# Refining a minibinder against plant SAR1A

The target, the GTP-binding protein SAR1A from flowering plants: MLDAVVYLVDAYDKERFAESKKELDALLSDDSLATVPFLILGNKIDIPYAASEEELRYRMGLSNFTTGKGKVSLSESNVRPLEVFMCSIVRKMGYGEGFKWMSQYIK

The starting design, an 89-residue minibinder: MRIFFRAQASPEDLEEVPDVMKEIIEELAKRLRRKIPGKSFSAKIRIEKLPNGFDFRLRFHPSAEEDLEEILRKKLKEVFEELAEEYDQ

Computed backbone of the complex, before any changes:
Amino acid sequence: MLDAVVYLVDAYDKERFAESKKELDALLSDDSLATVPFLILGNKIDIPYAASEEELRYRMGLSNFTTGKGKVSLSESNVRPLEVFMCSIVRKMGYGEGFKWMSQYIK
Amino acid sequence: MRIFFRAQASPEDLEEVPDVMKEIIEELAKRLRRKIPGKSFSAKIRIEKLPNGFDFRLRFHPSAEEDLEEILRKKLKEVFEELAEEYDQ
Repeated sequence: MLDAVVYLVDAYDKERFAESKKELDALLSDDSLATVPFLILGNKIDIPYAASEEELRYRMGLSNFTTGKGKVSLSESNVRPLEVFMCSIVRKMGYGEGFKWMSQYIK
Repeated sequence: MRIFFRAQASPEDLEEVPDVMKEIIEELAKRLRRKIPGKSFSAKIRIEKLPNGFDFRLRFHPSAEEDLEEILRKKLKEVFEELAEEYDQ
């Protein structure tokens, strides 16, 4: 039913990462989304001391679950596409590469 | 086509971030309309504000012709590539 999920995390608000992880895990465990690509956007990279992509991957429990940002074929592996891109929504930066990545898996 | 967005936001962000995301999605729809001749689809945005964030549900609904769904997906991919080139400088 859904063609994609975009999950936006505030990379500056590190106190909420545990809450964000809990909510993301609920979406990832939803059977109706099992084959749906997930684009994770770490927002607010324009603010000093916002979490890095590496820190966000670690704090969200995604270090071993992302599927690669290049042109990667996953059609036969039964693996749900999932990746992390850092962005600033208010500065309109960074999300475009994420949407481009996501588009290769929208069928 | 249906895309679900879920965002975490502080109370002060609940006013600005949803508005900017709406602008981004409206620009996406505008570019898509330029690429698909005629009256071919509708774009519907539904926003639900939550205490600590918000949900967007974005639905592109083609008119009744079956091949229009495939065309819509192809043109949307082109729009995403354009956005990546313009906003990731």

The site comprised a target strand running through A4 to L8, a helical face from Y95 to Y105, another bearing R16, E19, S20 and E23, and nearby loops. The binder's first strand paired with the target strand, while its two helices lay against the neighboring surface. All structures and binding effects described here were computed, not measured.

Substitutions always refer to the binder. Each candidate was built on, and compared with, the working design, meaning the best one up to that point.

## Candidate 1: R2->V and A9->V

With R2->V and A9->V, predicted binding was stronger. Strand position 2 kept its contact with target L2 and its backbone hydrogen bonds to target D3, and loop position 9 kept its backbone bond to target R16. Valine suits an extended backbone and may have steadied the strand, but these unchanged contacts did not explain the gain. Both substitutions entered the working design.

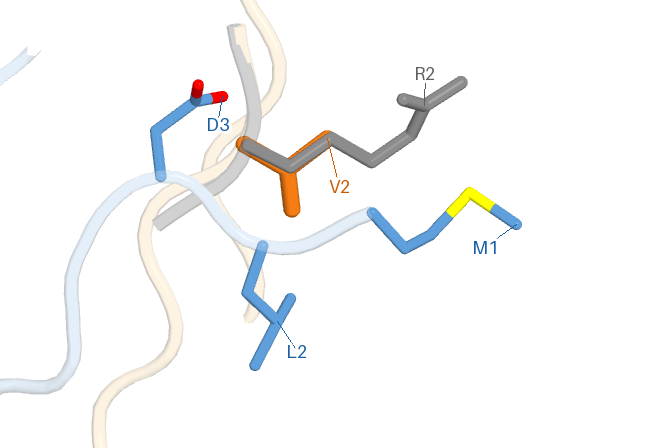
R2->V near target M1, L2 and D3, with the old side chain in gray, the new one in orange and target residues in blue. Throughout, dashed lines are the polar contacts of just the one model drawn; the text counts only contacts that most of the models share.

## Candidate 2: Q8->D, V20->L and L83->F

Q8->D, V20->L and L83->F were together predicted to be beneficial. On the strand, D8 preserved glutamine's hydrogen bond to target S20, exchanged one to target E23 for one to target Y7, and added a salt bridge with target R16. In the first helix, L20 lay against target I89 and V90, where valine had met I89 and K92. In the second, F83 reached target F99, whereas leucine had only grazed target G96.

Better charge pairing and fuller hydrophobic packing were both plausible causes. All three substitutions were carried forward.

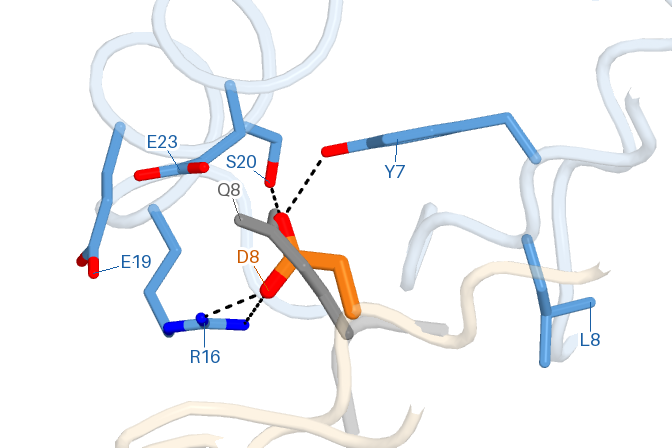
Q8->D among target Y7, L8, R16, E19, S20 and E23.

## Candidate 3: I3->T and E12->N

The model rated I3->T with E12->N much less likely to bind. Strand residue I3 had brushed target A4 and V6, while the smaller, more polar threonine brushed only A4. In the first helix, E12 had sat near the like-charged target D10 but also formed a salt bridge with target K44, and asparagine made no lasting contact. Losing that bridge or the hydrophobic bulk may have outweighed any relief of repulsion. Neither change was kept.

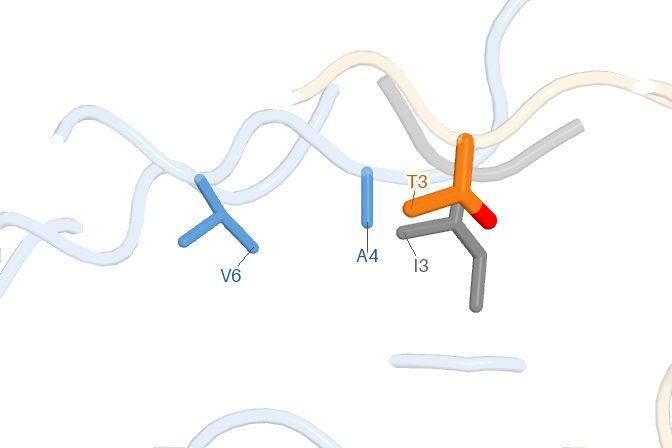
I3->T beside target A4 and V6.

## Candidate 4: E65->K and Y87->R

Predicted binding strengthened with E65->K and Y87->R. Neither new loop residue held a contact with the target, and position 87 gave up tyrosine's packing against target K92 and Y95. Elsewhere, binder I3 settled against target A4 and binder K77 hydrogen-bonded to the backbone of target S103. The added positive charge or a small shift in pose may have helped, though the contacts offered no clear cause. Both substitutions joined the working design.

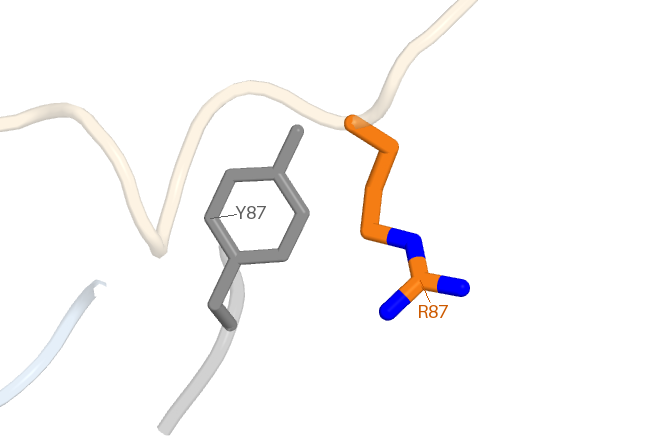
Y87->R, with the old binder laid onto the new pose and no target residue close enough to be drawn.

## Candidate 5: F4->N and E81->R

Combining F4->N with E81->R weakened predicted binding. The ring of strand residue F4 had rested against target L2, V5 and L27. Asparagine preserved the backbone pairing but, of those residues, reached only L2. Position 81, in the second helix, remained at the fringe of the interface. A short polar side chain in a hydrophobic patch was the likelier cause, and the candidate was dropped.

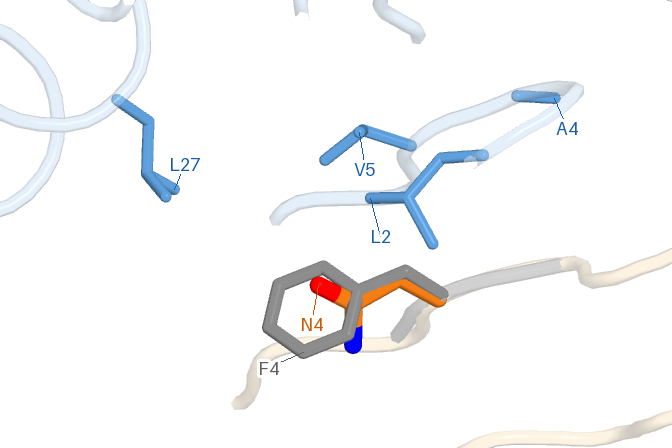
F4->N near target L2, A4, V5 and L27.

## Candidate 6: F4->M and N52->Q

F4->M and N52->Q were predicted to be deleterious. Methionine met the same target residues as phenylalanine, although a flexible chain may fill that space less well than a flat ring. In a loop, Q52 lost asparagine's hydrogen bond to target E19 and gained a backbone bond to target R16. The salt bridge from binder R73 to target D3 also disappeared. With no single cause evident, the working design stayed as it was.

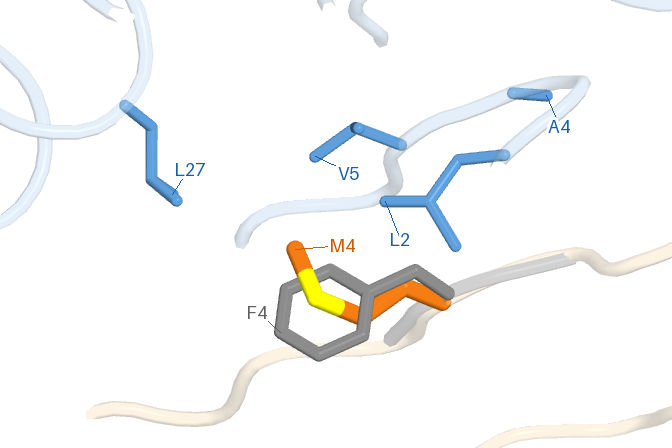
F4->M near target L2, A4, V5 and L27.

## Candidate 7: F5->Y and R73->V

Predicted binding was far weaker with F5->Y and R73->V. On the strand, tyrosine still touched target V6 and F99, but brought a hydroxyl into nonpolar surroundings. In the second helix, valine could replace neither arginine's salt bridge to target D3 nor its contact with target K107, and only skimmed target I106. Either change could have been costly, and both were discarded.

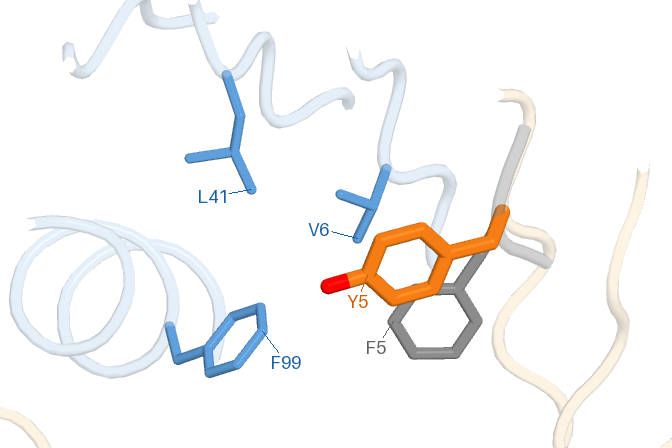
F5->Y beside target V6, L41 and F99.

## Candidate 8: E12->G and D13->Y

E12->G with D13->Y made binding much less likely, by the model. Glycine removed an acid from the vicinity of target D10 and D13 but made no contact of its own. Binder D13 had formed a salt bridge with target K44, which tyrosine could only lean against. The lost charge pair, or glycine's tendency to loosen a helix, may have been responsible. The pair was set aside.

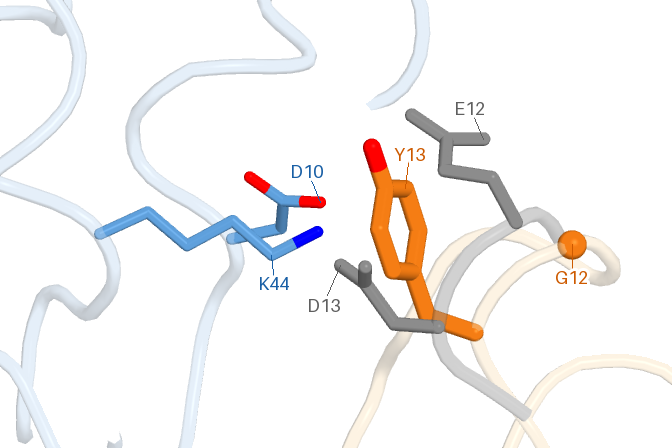
D13->Y and E12->G near target D10 and K44.

## Candidate 9: I3->F and F5->L

The strand substitutions I3->F and F5->L were predicted to be strongly deleterious. F3 reached beyond target A4 to M102 and I106, while L5 kept target V6 but lost F99. Binder S10 also lost its hydrogen bonds to target D10 and D13. Added contacts at position 3 were thus not enough, perhaps because the ring crowded the interface or because aromatic packing at position 5 mattered more. Neither was retained.

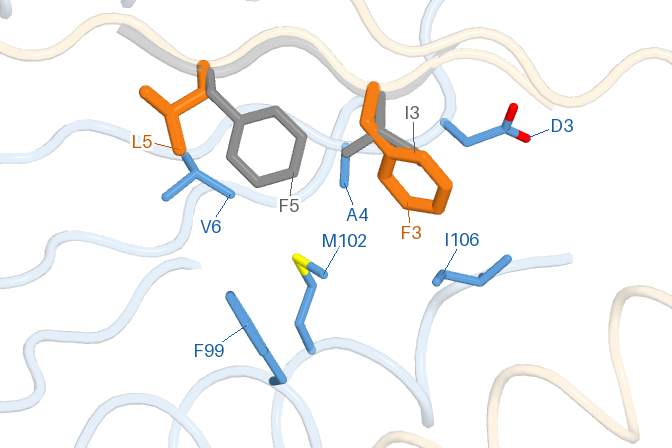
I3->F and F5->L among target D3, A4, V6, F99, M102 and I106.

## Candidate 10: R6->P, K77->R and F80->L

With R6->P, K77->R and F80->L, predicted binding fell sharply, and the model could not place the binder reliably. R6 had made backbone hydrogen bonds to target V6 and L8, touched target Y7 and formed a salt bridge with target E23. Proline has no amide hydrogen to donate, so it probably disrupted the strand pairing.

In the second helix, K77 had bonded to target S103, and F80 had covered target F99, M102, S103 and I106, so those changes may have contributed too. The working design was unchanged.

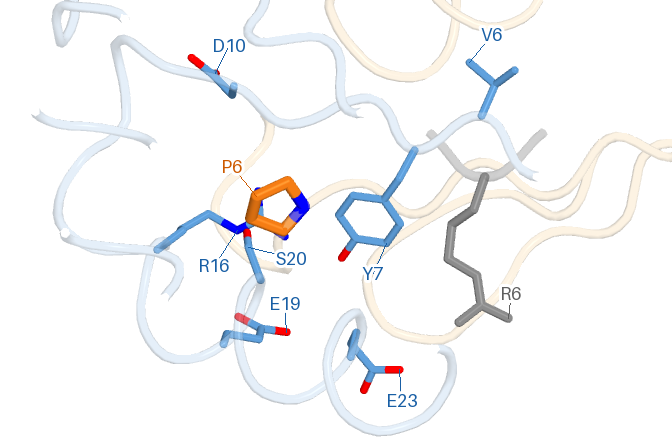
R6->P, with the variant laid onto the earlier design's pose, near target V6, Y7, R16 and E23.

## Candidate 11: F4->N, R6->P and I24->M

F4->N, R6->P and I24->M gave a design far less likely to bind, by the model, and its position on the target was uncertain. In the first helix, I24 had nestled against target Y95 and F99. Because F4->N had left the strand paired in candidate 5, suspicion fell on the proline shared with candidate 10, although it was never tested alone. All three were dropped.

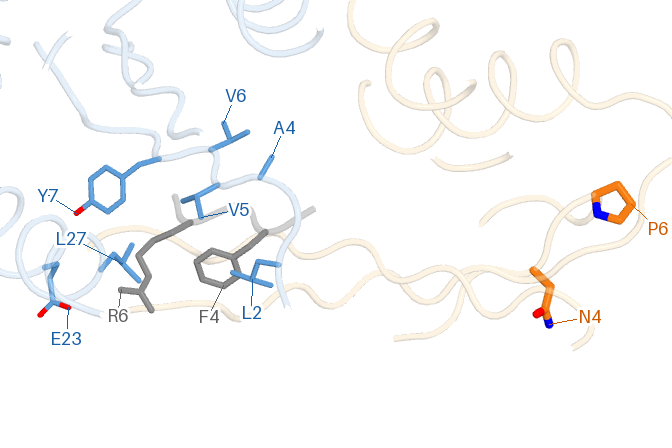
F4->N and R6->P, with the variant laid onto the earlier design's pose, near target L2, V5, V6, Y7, E23 and L27.

## Candidate 12: V9->Q and R73->N

Much weaker binding was predicted for V9->Q with R73->N. V9 had grazed target R16, and glutamine made only glancing contacts over a wider area. N73 hydrogen-bonded to the backbone of target K107 but lost the salt bridge with target D3. As in candidate 7, removing arginine's charge and reach was a plausible cause. The candidate went no further.

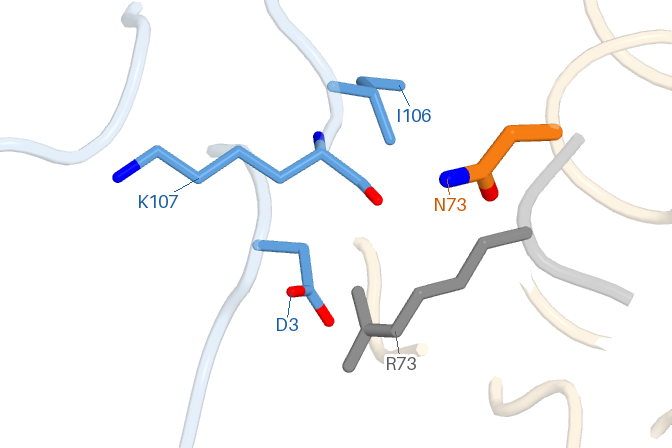
R73->N near target D3, I106 and K107.

## Candidate 13: F4->W and K77->F

The model predicted F4->W with K77->F to be highly deleterious. Tryptophan kept phenylalanine's partners, target L2, V5 and L27, but its bulk may have shifted the strand, since binder I3 lost target A4 and binder D8 lost target Y7. F77 lay against target K100 and could not reproduce lysine's hydrogen bond to the backbone of target S103. Neither was adopted.

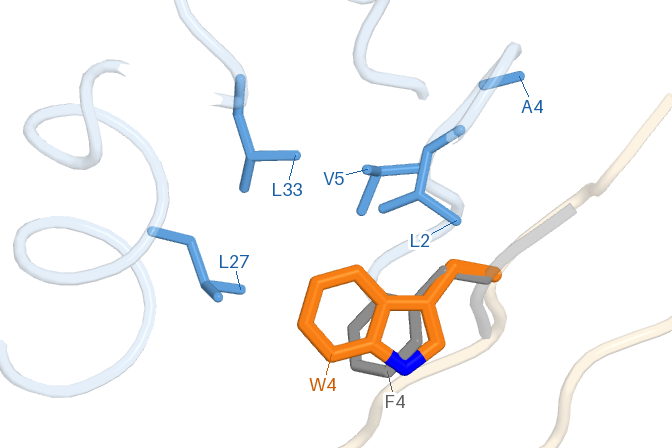
F4->W among target L2, A4, V5, L27 and L33.

## Candidate 14: L14->K, E23->D and E81->R

L14->K, E23->D and E81->R were predicted to be roughly neutral. Binder positions 14 and 23, in the first helix, had no persistent target contact before or after. R81, like the glutamate, only skimmed target F99, K100 and S103. Its apparent tolerance here supported F4->N as the main cost in candidate 5. The working design was left unchanged.

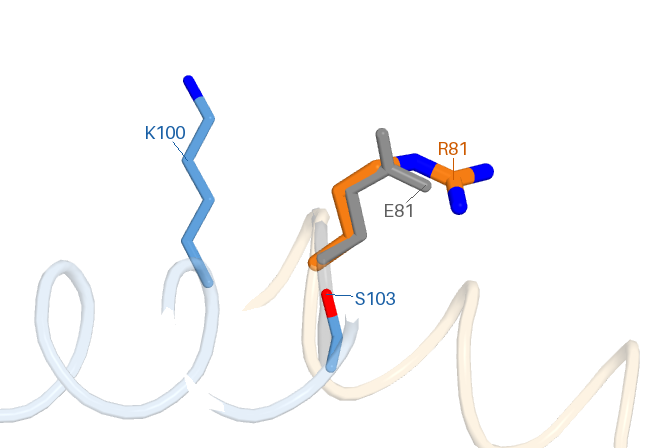
E81->R near target K100 and S103.

## Candidate 15: L20->A and K22->E

Predicted binding dropped steeply with L20->A and K22->E, both in the first helix. Leucine had spanned target I89 and V90, whereas alanine reached only I89, and neighboring binder M21 lost target L8. Position 22 made no steady contact with either charge. Thinner hydrophobic packing was the more direct explanation, though the charge reversal could also have mattered. Both were rejected.

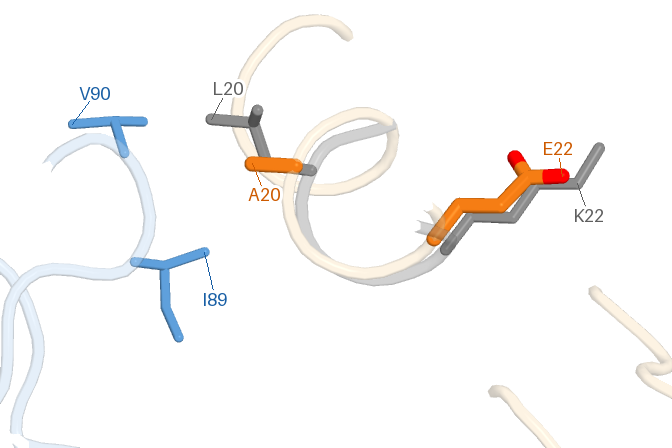
L20->A and K22->E, with target I89 and V90.

## Candidate 16: D8->N, V9->I and E81->D

D8->N, V9->I and E81->D left the design less likely to bind, by the model. N8 kept the hydrogen bond to target S20 and added one to target E19, but gave up the salt bridge with target R16. I9 grazed R16 as valine had, and D81 came against target K100. The result was consistent with a preference for negative charge at position 8, without isolating it. None was carried forward.

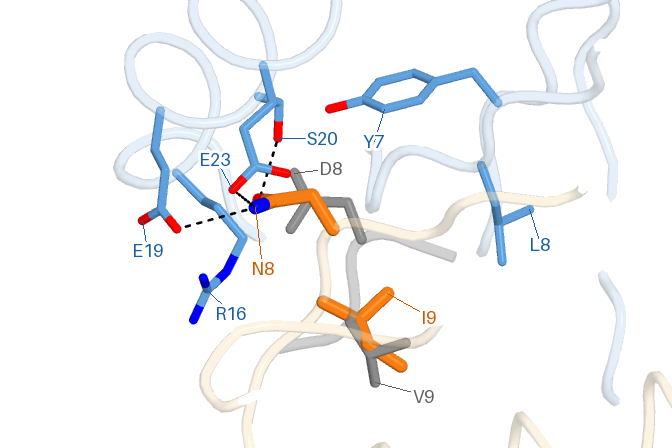
D8->N and V9->I near target Y7, L8, R16, E19, S20 and E23.

## Candidate 17: E12->Q and E81->D

For E12->Q with E81->D, predicted binding was weaker. Glutamine removed the like charge near target D10 and D13 and only brushed target K44, so a third attempt at a neutral position 12 brought no benefit. D81 lightly touched target K100, while binder K77 lost its bond to target S103 and binder F80 lost target I106. Aspartate favors helices less than glutamate and may have unsettled this stretch. The pair was not kept.

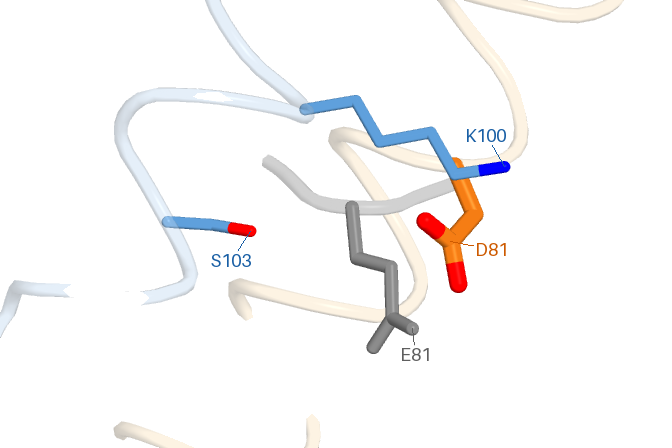
E81->D near target K100 and S103.

## Candidate 18: L28->F and R73->Q

L28->F with R73->Q was predicted to weaken binding greatly. In the first helix, F28 touched target F99 as leucine had, but binder M21 lost target L8 and I89, possibly through crowding. Q73 kept the contact with target K107 but not the salt bridge to target D3. Every replacement of R73 had lost that bridge and accompanied a large predicted decline, though always alongside another substitution. These two were also discarded.

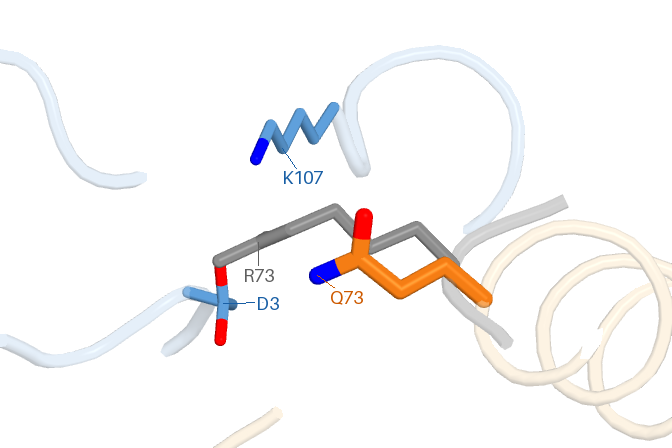
R73->Q beside target D3 and K107.

## The final design and the target's preferences

Candidate 4 was the best overall, carrying R2->V, Q8->D, A9->V, V20->L, E65->K, L83->F and Y87->R. Its predicted binding was far stronger than that of the starting design, and its interface was modelled with confidence.

Its sequence: MVIFFRADVSPEDLEEVPDLMKEIIEELAKRLRRKIPGKSFSAKIRIEKLPNGFDFRLRFHPSAKEDLEEILRKKLKEVFEEFAEERDQ

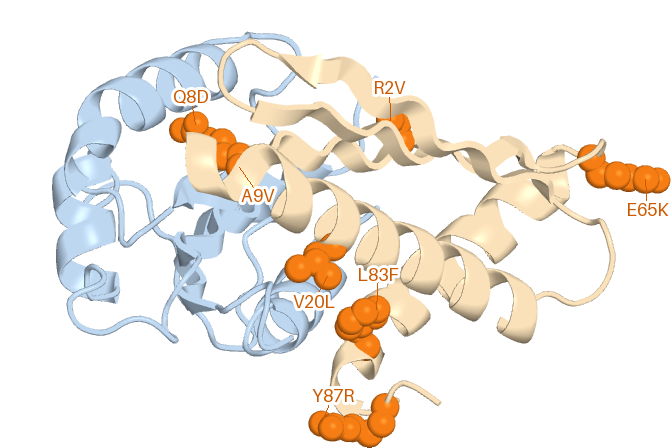
The final complex, with the target in pale blue, the binder in pale orange and side chains that differ from the start as orange spheres.

Because substitutions were tested in groups, the preferences at individual positions remained inferences. The predictions favored an unbroken binder strand from position 2 to 8, paired with target D3 to L8. Along it, they favored isoleucine at 3, phenylalanine at 4 against target L2, V5 and L27, and phenylalanine at 5 against target V6 and F99. From the binder's helices, they favored hydrophobic cover, with L20 on target I89 and V90, and I24, L28, F80 and F83 around target F99.

At the edges, the predictions favored complementary charges: binder R6 with target E23, binder D8 with target R16, binder D13 with target K44, and binder R73 with target D3. They also favored retaining binder E12 despite its acidic neighbors, and binder K77 near target S103. They disfavored proline in the paired strand, resizing or adding polarity to its phenylalanines, shrinking position 20, and trading salt bridges for neutral contacts.